Substitutions in an antibody Fv against a betaproteobacterial carrier domain

Target sequence: MNNNLDLELIKAYLDQHFDNPPKNLTLESKLDEIGLDSLAQLELLMELEDKYNFRMPEDFPKPETVADLLALVEQYKPAAVNA

Starting Fv: VH: QVQLVQSGAEVKKPGSSVKVSCKASGYTFTIFNIHWVRQAPGQGLEWIGYIDPEYGNTEYNQKFKDKATITADESTNTAYMELSSLRSEDTAVYYCARLIAPQAYWGQGTLVTVSS VL: DIQMTQSPSTLSASVGDRVTITCSASSSVHIVHWYQQKPGKAPKLLIYTTSKLQSGVPARFSGSGSGTEFTLTISSLQPDDFATYYCHQRSNGLRTFGQGTKVEVK

Predicted starting complex, target first:
């Protein structure tokens, strides 16, 4: 598990999407409160899929927080990436 | 500022190989994948593949799976693409890129010319 | 593999014209990005996530679409807009560019 690197990726993504990104991104941050609409959330998920070389099933549960998103990624990414 | 700086142009004979480098700066190298894209003269863009510099895993366009090998060196913040068994149709400009919307950063391109 | 087919391949237009470029996917995709490329230069991201304009891109550019059909529109063509345009998708983990649409002076 590498929460710091995953948060850094999410921060970099948000910096690219916003002129004034959230100052204190945490695992408890809610995705809709940090300004991500549903297409931006899908784009972020696709960046994480590429990073960890996995693909989400069509019917995955919609994450609410950064922690939920990362837990979802952890569930589906290959075990070798987690070592 | 984010920069991707590629190695210089190469002239190669058919049957040989070439290794193009892409040095990244201005960000933490391991957090984003590096993609390779080619453009043959007068042609469109073709995606070759990417590497995750942190874990070394790669994905390839099937067309290039037996042609290209993508690697990365974390100690030098440099990605590489090696093209093997070069043929004249491999003549192209090869780009490395960070293809993360909304910002896509591209290297300046490396012309590889394959001629007898 | 998802194939992206652009139409037209070449478009002759005059300053002030409305230009529409289409991109058709061989199967449904979630998002398309549009790139602009001028000769001798690397491609430049123009529109991301189907309809969002990149910073610094003039408002005359717009994007729309869903499923298998996506469009890039230039409402009033300017001299700086003569270039080649590419759509790009990533929905299956693989990246696919359309073959390009060259917009040239009539």
């Amino acid at each position: 598990m590498n929460n710091n690197l995953d948060l850094e990726l999410i921060k970099a993504y948000l910096d690219q999407h916003f002129d004034n990104p959230p100052k204190n991104l945490t695992l408890e941050s809610k995705l809709d409160e940090i300004g991500l609409d549903s297409l931006a959330q899908l784009e972020l998920l696709m960046e994480l899929e590429d990073k960890y070389n996995f693909r989400m099933p069509e019917d995955f549960p919609k994450p609410e927080t950064v922690a939920d998103l990362l837990a979802l990624v952890e569930q589906y990414k290959p075990a070798a990436v987690n070592a | 500022q984010v920069q991707l700086v590629q190695s210089g142009a190469e002239v190669k004979k058919p049957g040989s190989s070439v290794k193009v480098s892409c040095k990244a700066s201005g960000y933490t190298f391991t957090i984003f994948n590096i993609h390779w894209v080619r453009q043959a003269p007068g042609q469109g863009l073709e995606w070759i593949g990417y590497i995750d510099p942190e874990y070394g895993n790669t994905e390839y366009n099937q067309k290039f799976k037996d042609k290209a090998t993508i690697t990365a060196d974390e100690s030098t913040n440099t990605a590489y693409m090696e093209l093997s068994s070069l043929r004249s149709e491999d003549t192209a400009v090869y780009y490395c890129a960070r293809l993360i919307a909304p910002q896509a950063y591209w290297g300046q391109g490396t012309l590889v010319t394959v001629s007898s | 593999d998802i194939q992206m087919t652009q139409s037209p391949s070449t478009l002759s237009a005059s300053v002030g014209d409305r230009v529409t470029i289409t991109c058709s996917a061989s199967s449904s995709v979630h998002i398309v990005h549009w790139y602009q490329q001028k000769p001798g230069k690397a491609p430049k991201l123009l529109i991301y996530t189907t309809s969002k304009l990149q910073s610094g891109v003039p408002a005359r550019f717009s994007g729309s679409g869903s499923g298998t059909e996506f469009t890039l529109t230039i409402s009033s063509l300017q001299p700086d807009d003569f270039a080649t345009y590419y759509c790009h998708q990533r929905s299956n983990g693989l990246r696919t560019f359309g073959q390009g649409t060259k917009v040239e002076v009539k």

The target is a carrier domain-containing protein from Betaproteobacteria. The site is mostly helical, with one stretch running from Leu5 to His17 and another from Leu39 to Tyr52, the latter rich in acids (Glu43, Glu47, Asp50). Binder residues are marked HC (heavy chain) or LC (light chain), and unmarked residues belong to the target. Numbering is sequential along each chain, not by an antibody scheme. All structures are predicted, and every outcome comes from comparing those predictions, not from experiment. Each design is judged against the reference, the best design so far.

The first design has phenylalanine in place of HC Tyr55, in CDR-H2, and ranks better than the starting Fv. The tyrosine lies against Tyr52 and Val81, and the phenylalanine against Tyr52 and Asn82. The hydroxyl has no hydrogen bond to the target to lose, so a plain ring plausibly suits this patch. This becomes the reference.

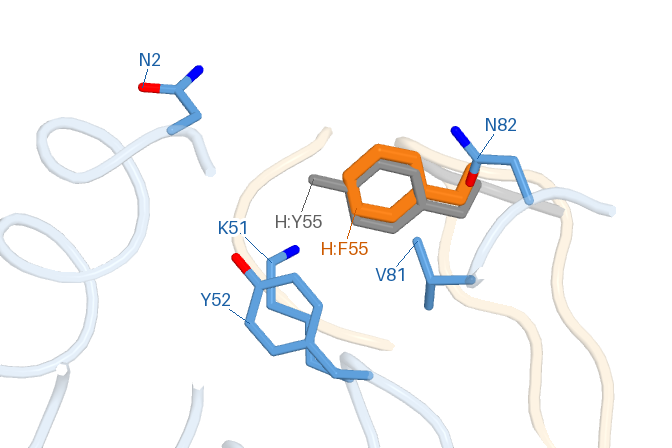
Phenylalanine in place of HC Tyr55 near Tyr52, Val81 and Asn82, with the old side chain gray, the new one orange and target residues blue. Each close-up shows one of several predicted models, with close polar atoms joined by dashes; the discussion ignores those that don't recur across predictions.

With tyrosine in place of HC Phe32 (CDR-H1) and arginine in place of LC Gly93 (CDR-L3), the design ranks far worse. In the reference, the phenylalanine packs against Leu9 and Ala12, while the glycine just grazes Asp50 and Arg55. The variant has no reliable predicted pose, and the blame cannot be divided between the two substitutions.

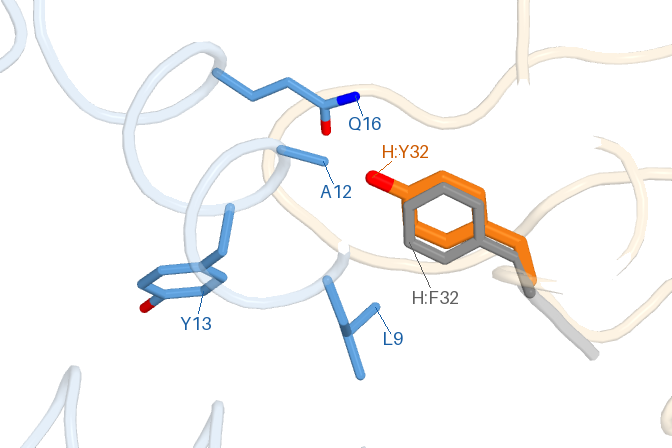
Tyrosine in place of HC Phe32, with Leu9, Ala12, Tyr13 and Gln16.

Leucine in place of HC Ile100, in CDR-H3, is expected to give a stronger binder. Isoleucine contacts Tyr13 and Glu47; leucine keeps both and adds His17 and Glu43. Moving the branch one carbon outward seems to fit the space between the two helical stretches better. Nearby, HC Thr28 gains hydrogen bonds to Gln16, though HC Phe32 loses Ala12. The leucine is carried forward.

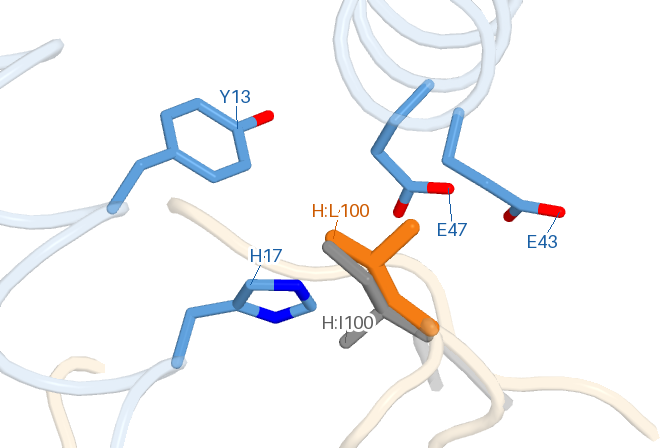
Leucine in place of HC Ile100 among Tyr13, His17, Glu43 and Glu47, with the old binder overlaid on the new pose.

Leucine in place of HC Ile31, in CDR-H1, leaves the ranking about the same. Both residues pack against Leu9 and Ala12 and make a backbone hydrogen bond to Tyr13, so either aliphatic shape appears to serve. The reference keeps isoleucine.

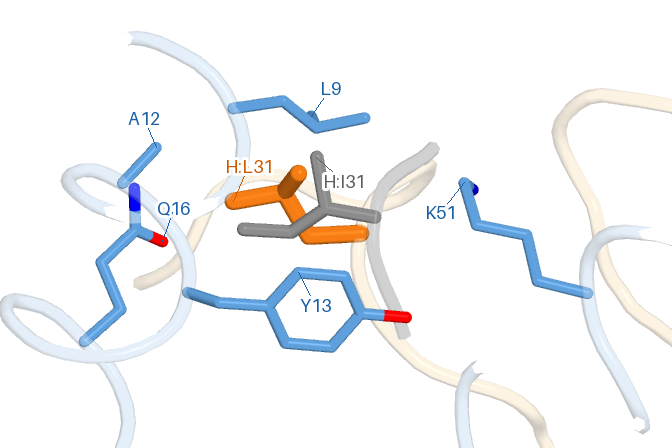
Leucine in place of HC Ile31, with Leu9, Ala12, Tyr13, Gln16 and Lys51.

A design with leucine in place of HC Gln103 (CDR-H3) and histidine in place of LC Arg95 (CDR-L3) ranks better. The glutamine touches His17 and hydrogen-bonds to its backbone, whereas leucine lies across Ala12, Tyr13 and Gln16. The arginine forms a salt bridge with Asp50 but sits near the like-charged Arg55; histidine gives up both and hardly reaches Asp50. The pose also shifts, bringing HC Thr28 to Glu8 and HC Ile31 to Leu5 and Glu8. Added nonpolar packing and reduced repulsion could each contribute, and both substitutions enter the reference.

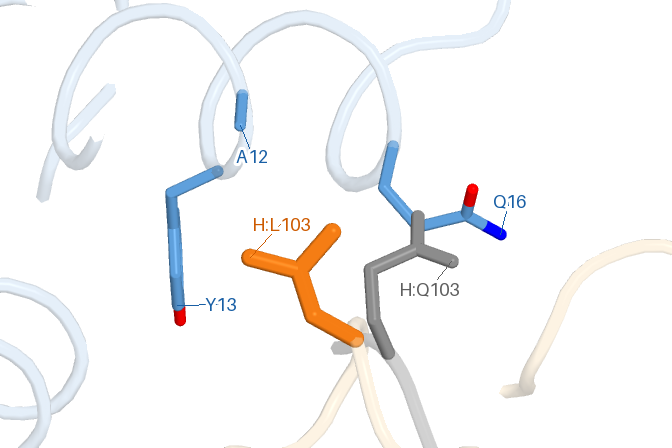
Leucine in place of HC Gln103 beside Ala12, Tyr13 and Gln16, with the old binder overlaid on the new pose.

Proline in place of HC Leu100 is expected to make a much weaker binder. In the shifted pose, leucine spans Leu9, Glu43 and Glu47, but proline touches only Glu47. Its short ring probably cannot bridge the helices, and it may also constrain the loop.

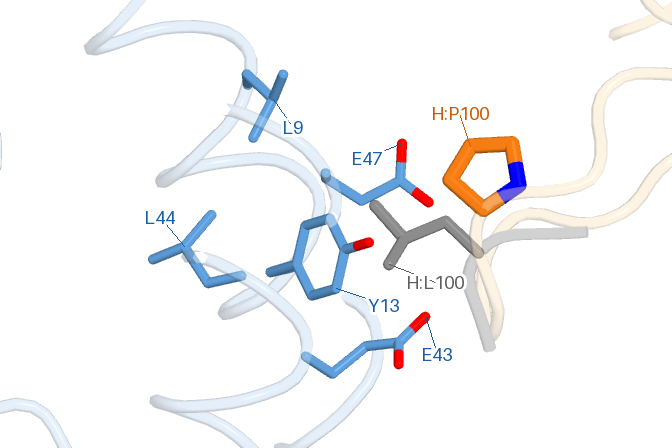
Proline in place of HC Leu100, with Leu9, Tyr13, Glu43, Leu44 and Glu47.

Putting tyrosine in place of HC Pro102, in CDR-H3, yields a design that ranks far worse. Proline rests on Tyr13 and Gln16. Tyrosine keeps these, adds His17 and hydrogen-bonds to the backbone of Tyr13 and Leu14. However, HC Leu100 loses Leu9 and LC Arg90 loses its salt bridge to Glu43, suggesting that the larger residue gains contacts at the expense of others.

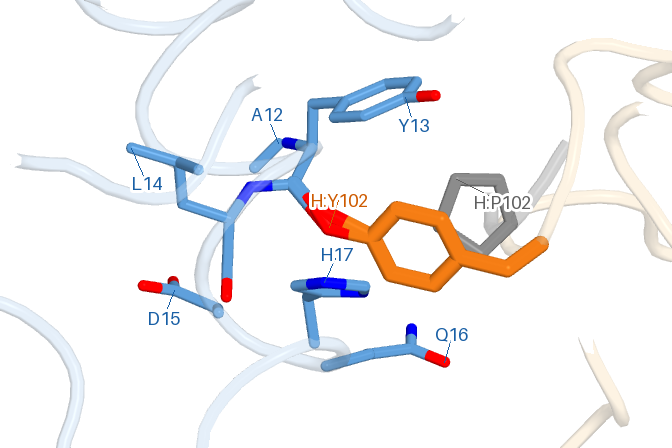
Tyrosine in place of HC Pro102, along the target stretch from Ala12 to His17.

Glutamine in place of HC Leu100 ranks far worse. Leucine's packing against Leu9, Glu43 and Glu47 gives way to a complex that cannot be modelled with confidence. Glutamine is long enough but ends in a polar amide, so the position seems to need hydrophobicity as well as reach.

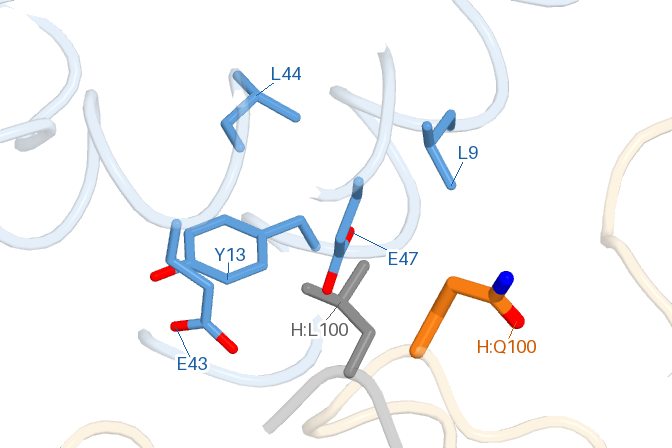
Glutamine in place of HC Leu100, shown with Leu9, Tyr13, Glu43, Leu44 and Glu47.

With isoleucine in place of LC Arg90, in CDR-L3, the Fv is expected to be a far weaker binder. The arginine forms salt bridges with Glu43, Glu47 and Asp50 and packs against Met46. Isoleucine offers those acids no charge, which likely explains why no dependable pose emerges.

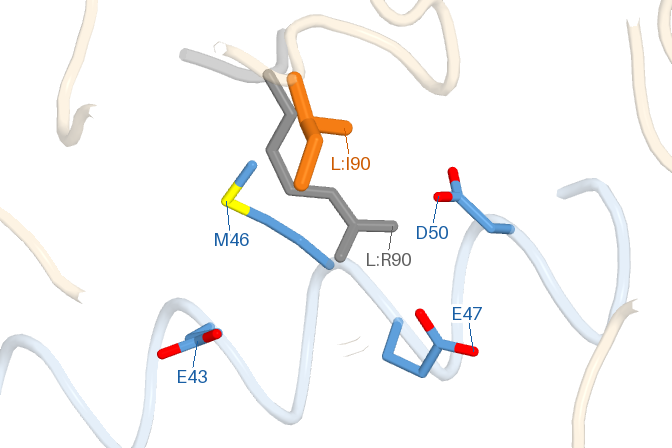
Isoleucine in place of LC Arg90, with Glu43, Met46, Glu47 and Asp50.

The design carrying histidine in place of HC Ile31 ranks much worse. Histidine keeps isoleucine's packing against Leu5 and Glu8 and adds a hydrogen bond to Glu8. Meanwhile, HC Thr28 loses its own bond to Glu8, and HC Asn33 and HC Asn57 lose bonds to Glu47 and Lys51. Since leucine is tolerated here in the earlier pose, the flat, polar ring may be the problem.

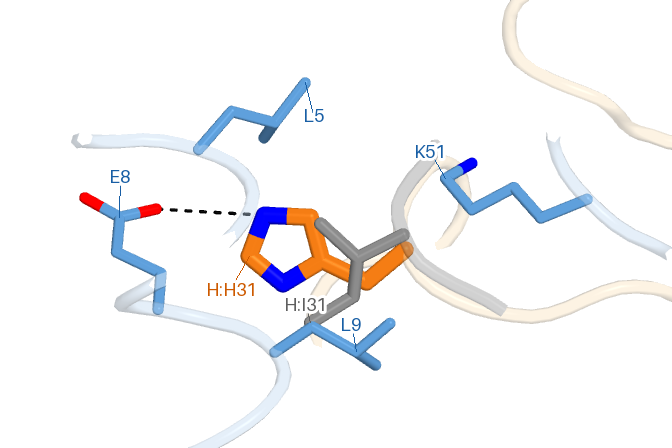
Histidine in place of HC Ile31, with Leu5, Glu8, Leu9 and Lys51.

Arginine in place of HC Pro102 ranks worse. It trades proline's contact with Tyr13 for one with His17 and hydrogen-bonds to the backbone of Gln16 and His17. As with tyrosine, HC Leu100 loses Leu9, and here HC Leu103 also loses Ala12. A compact proline apparently lets the neighbouring leucines sit properly.

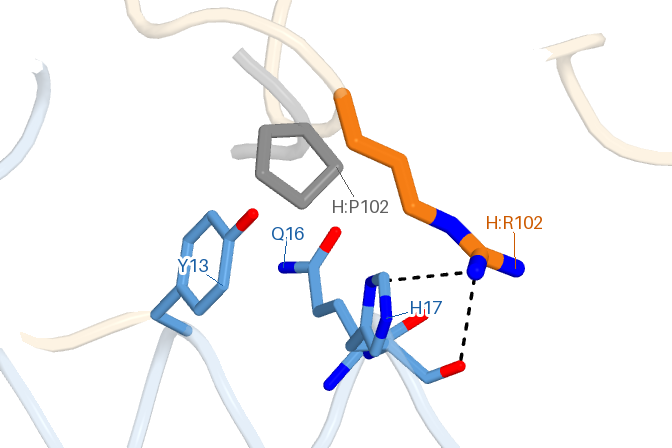
Arginine in place of HC Pro102, with Tyr13, Gln16 and His17.

A weaker binder is expected from methionine in place of HC Leu99, in CDR-H3. Leucine only brushes Glu43 and methionine only brushes Glu47, so direct contacts explain little. The effect may be indirect, since HC Leu100 loses Glu43 and HC Asn33 loses its backbone bond to Glu47.

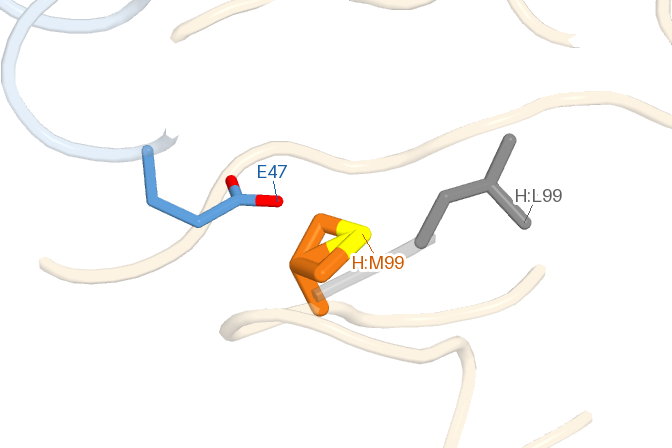
Methionine in place of HC Leu99, with Glu47.

Tyrosine in place of HC Thr28, in CDR-H1, ranks worse. Threonine hydrogen-bonds to Glu8, while tyrosine scarcely touches it. The short side chain presumably holds its hydroxyl at a more useful distance.

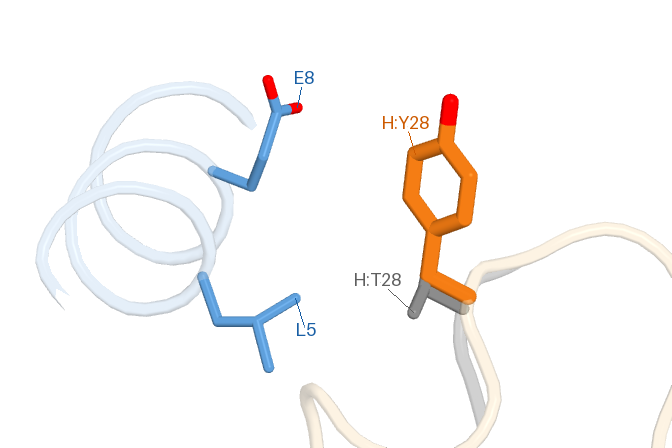
Tyrosine in place of HC Thr28, with Leu5 and Glu8.

On its own, tyrosine in place of HC Phe32 ranks worse. Both rings pack against Leu9, so the contacts do not account for the drop. One possibility is that the hydroxyl is partly buried without a partner.

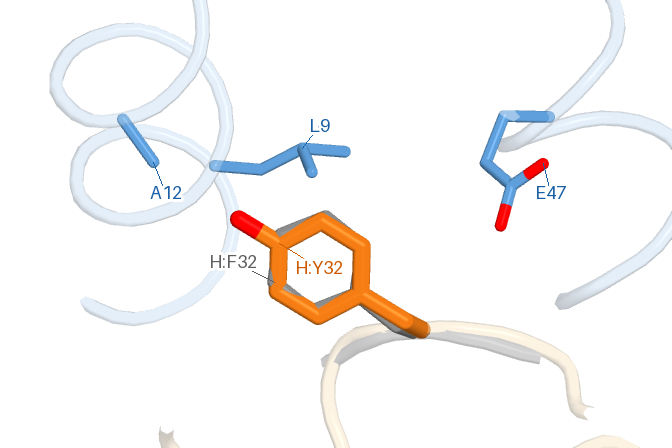
Tyrosine in place of HC Phe32, with Leu9, Ala12 and Glu47.

With tyrosine in place of HC Leu103, the design is expected to be a much weaker binder. Leucine's contacts with Ala12, Tyr13 and Gln16 are replaced by packing against His17. HC Leu100 also loses Leu9, and LC Tyr48 loses its hydrogen bond to His17. The ring seems too large for the surface that leucine covers.

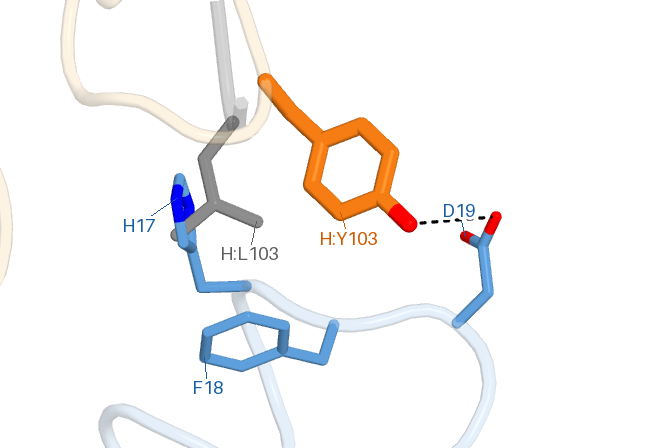
Tyrosine in place of HC Leu103 near His17, Phe18 and Asp19, with the old binder overlaid on the new pose.

Serine in place of HC Asp52, in CDR-H2, ranks better. Aspartate packs against Lys51 and forms a salt bridge with it; serine keeps the packing and hydrogen-bonds to the lysine's backbone instead. HC Asn33 gains a bond to Glu47, and HC Phe55 gains contact with Lys51. With HC Glu54 also pairing with that lysine, a second acid may be dispensable so close to an acidic helix. Serine joins the reference.

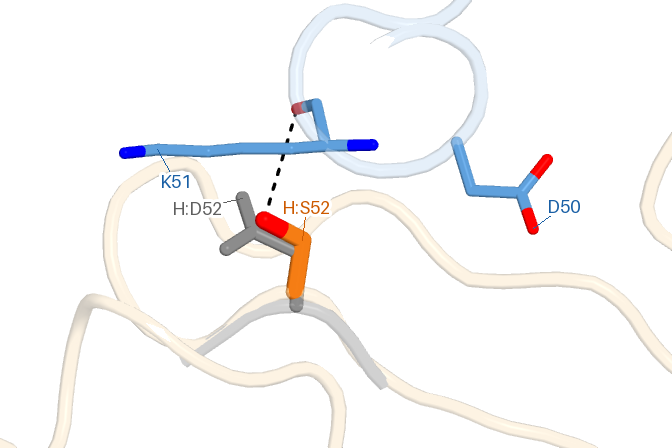
Serine in place of HC Asp52, with Asp50 and Lys51.

Leucine in place of LC Tyr48 (framework), together with aspartate in place of LC Gly93, ranks far worse. Leucine still touches His17 but cannot make tyrosine's hydrogen bond to it. Aspartate puts a negative charge near Asp50, where glycine has little contact, and LC Asn92 loses its backbone bond to Arg55. Either substitution could be responsible.

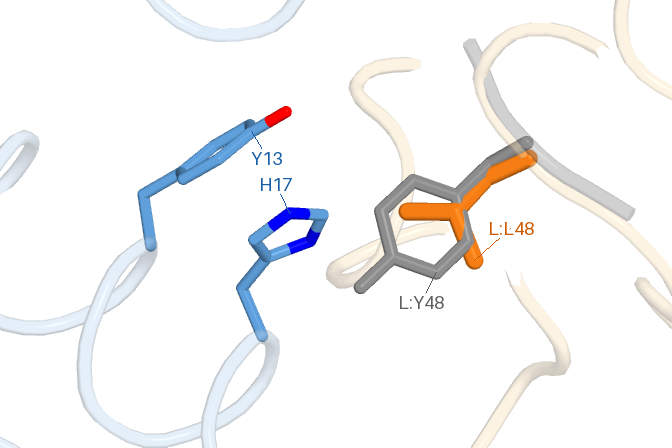
Leucine in place of LC Tyr48, with Tyr13 and His17.

Combining asparagine in place of HC Ser52 with isoleucine in place of HC Leu103 gives a design that ranks worse. Asparagine keeps the bond to the Lys51 backbone but loses the packing, while isoleucine touches the same three residues as leucine. HC Asn33 loses its bonds to Glu47, and HC Phe55 loses Lys51. That hints at the asparagine, but the two substitutions are not tested separately.

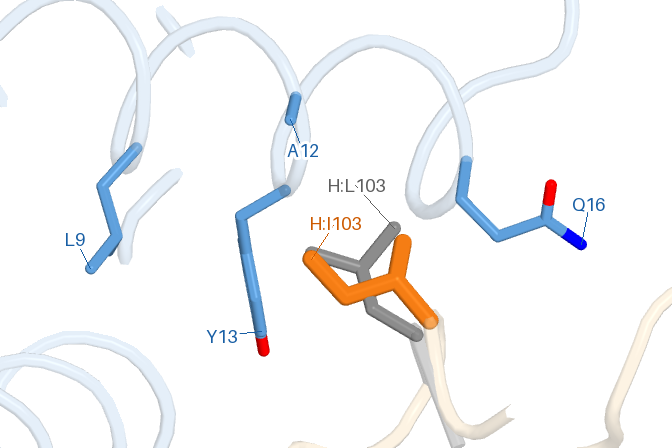
Isoleucine in place of HC Leu103, with Leu9, Ala12, Tyr13 and Gln16.

The best design overall carries HC Ser52, HC Phe55, HC Leu100, HC Leu103 and LC His95. It ranks far better than the starting Fv, and its interface is predicted with confidence.

Final Fv: VH: QVQLVQSGAEVKKPGSSVKVSCKASGYTFTIFNIHWVRQAPGQGLEWIGYISPEFGNTEYNQKFKDKATITADESTNTAYMELSSLRSEDTAVYYCARLLAPLAYWGQGTLVTVSS VL: DIQMTQSPSTLSASVGDRVTITCSASSSVHIVHWYQQKPGKAPKLLIYTTSKLQSGVPARFSGSGSGTEFTLTISSLQPDDFATYYCHQRSNGLHTFGQGTKVEVK

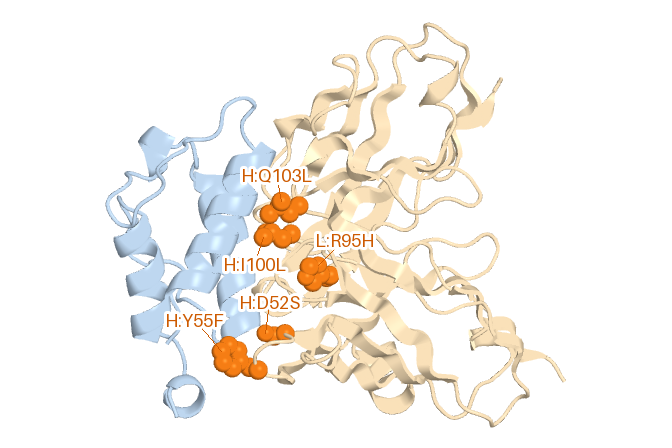
The whole final complex, with the target pale blue, the binder pale orange and side chains that differ from the start as orange spheres.

For this target, the predictions favor a compact, nonpolar CDR-H3. Leucine at HC 100 spans Leu9, Glu43 and Glu47, proline at HC 102 and leucine at HC 103 cover the surface from Ala12 to Gln16, and HC 99 does better as leucine than as methionine. The acidic cluster of Glu43, Glu47 and Asp50 calls for the positive charge of LC Arg90. In CDR-H1, the predictions favor threonine at HC 28 for Glu8, an aliphatic residue at HC 31 and phenylalanine at HC 32. Around Lys51 and Tyr52, they favor a small, neutral serine at HC 52 and phenylalanine at HC 55. LC Tyr48, LC Gly93 and LC His95 are reasonable to keep, though the evidence comes only from paired substitutions.

The changes to avoid are proline or a polar side chain at HC 100, bulky residues at HC 102 or 103, histidine at HC 31, tyrosine at HC 28 or 32, and loss of the charge at LC 90. A new hydrogen bond is not enough in itself, as several designs gain one and still rank worse while losing contacts elsewhere.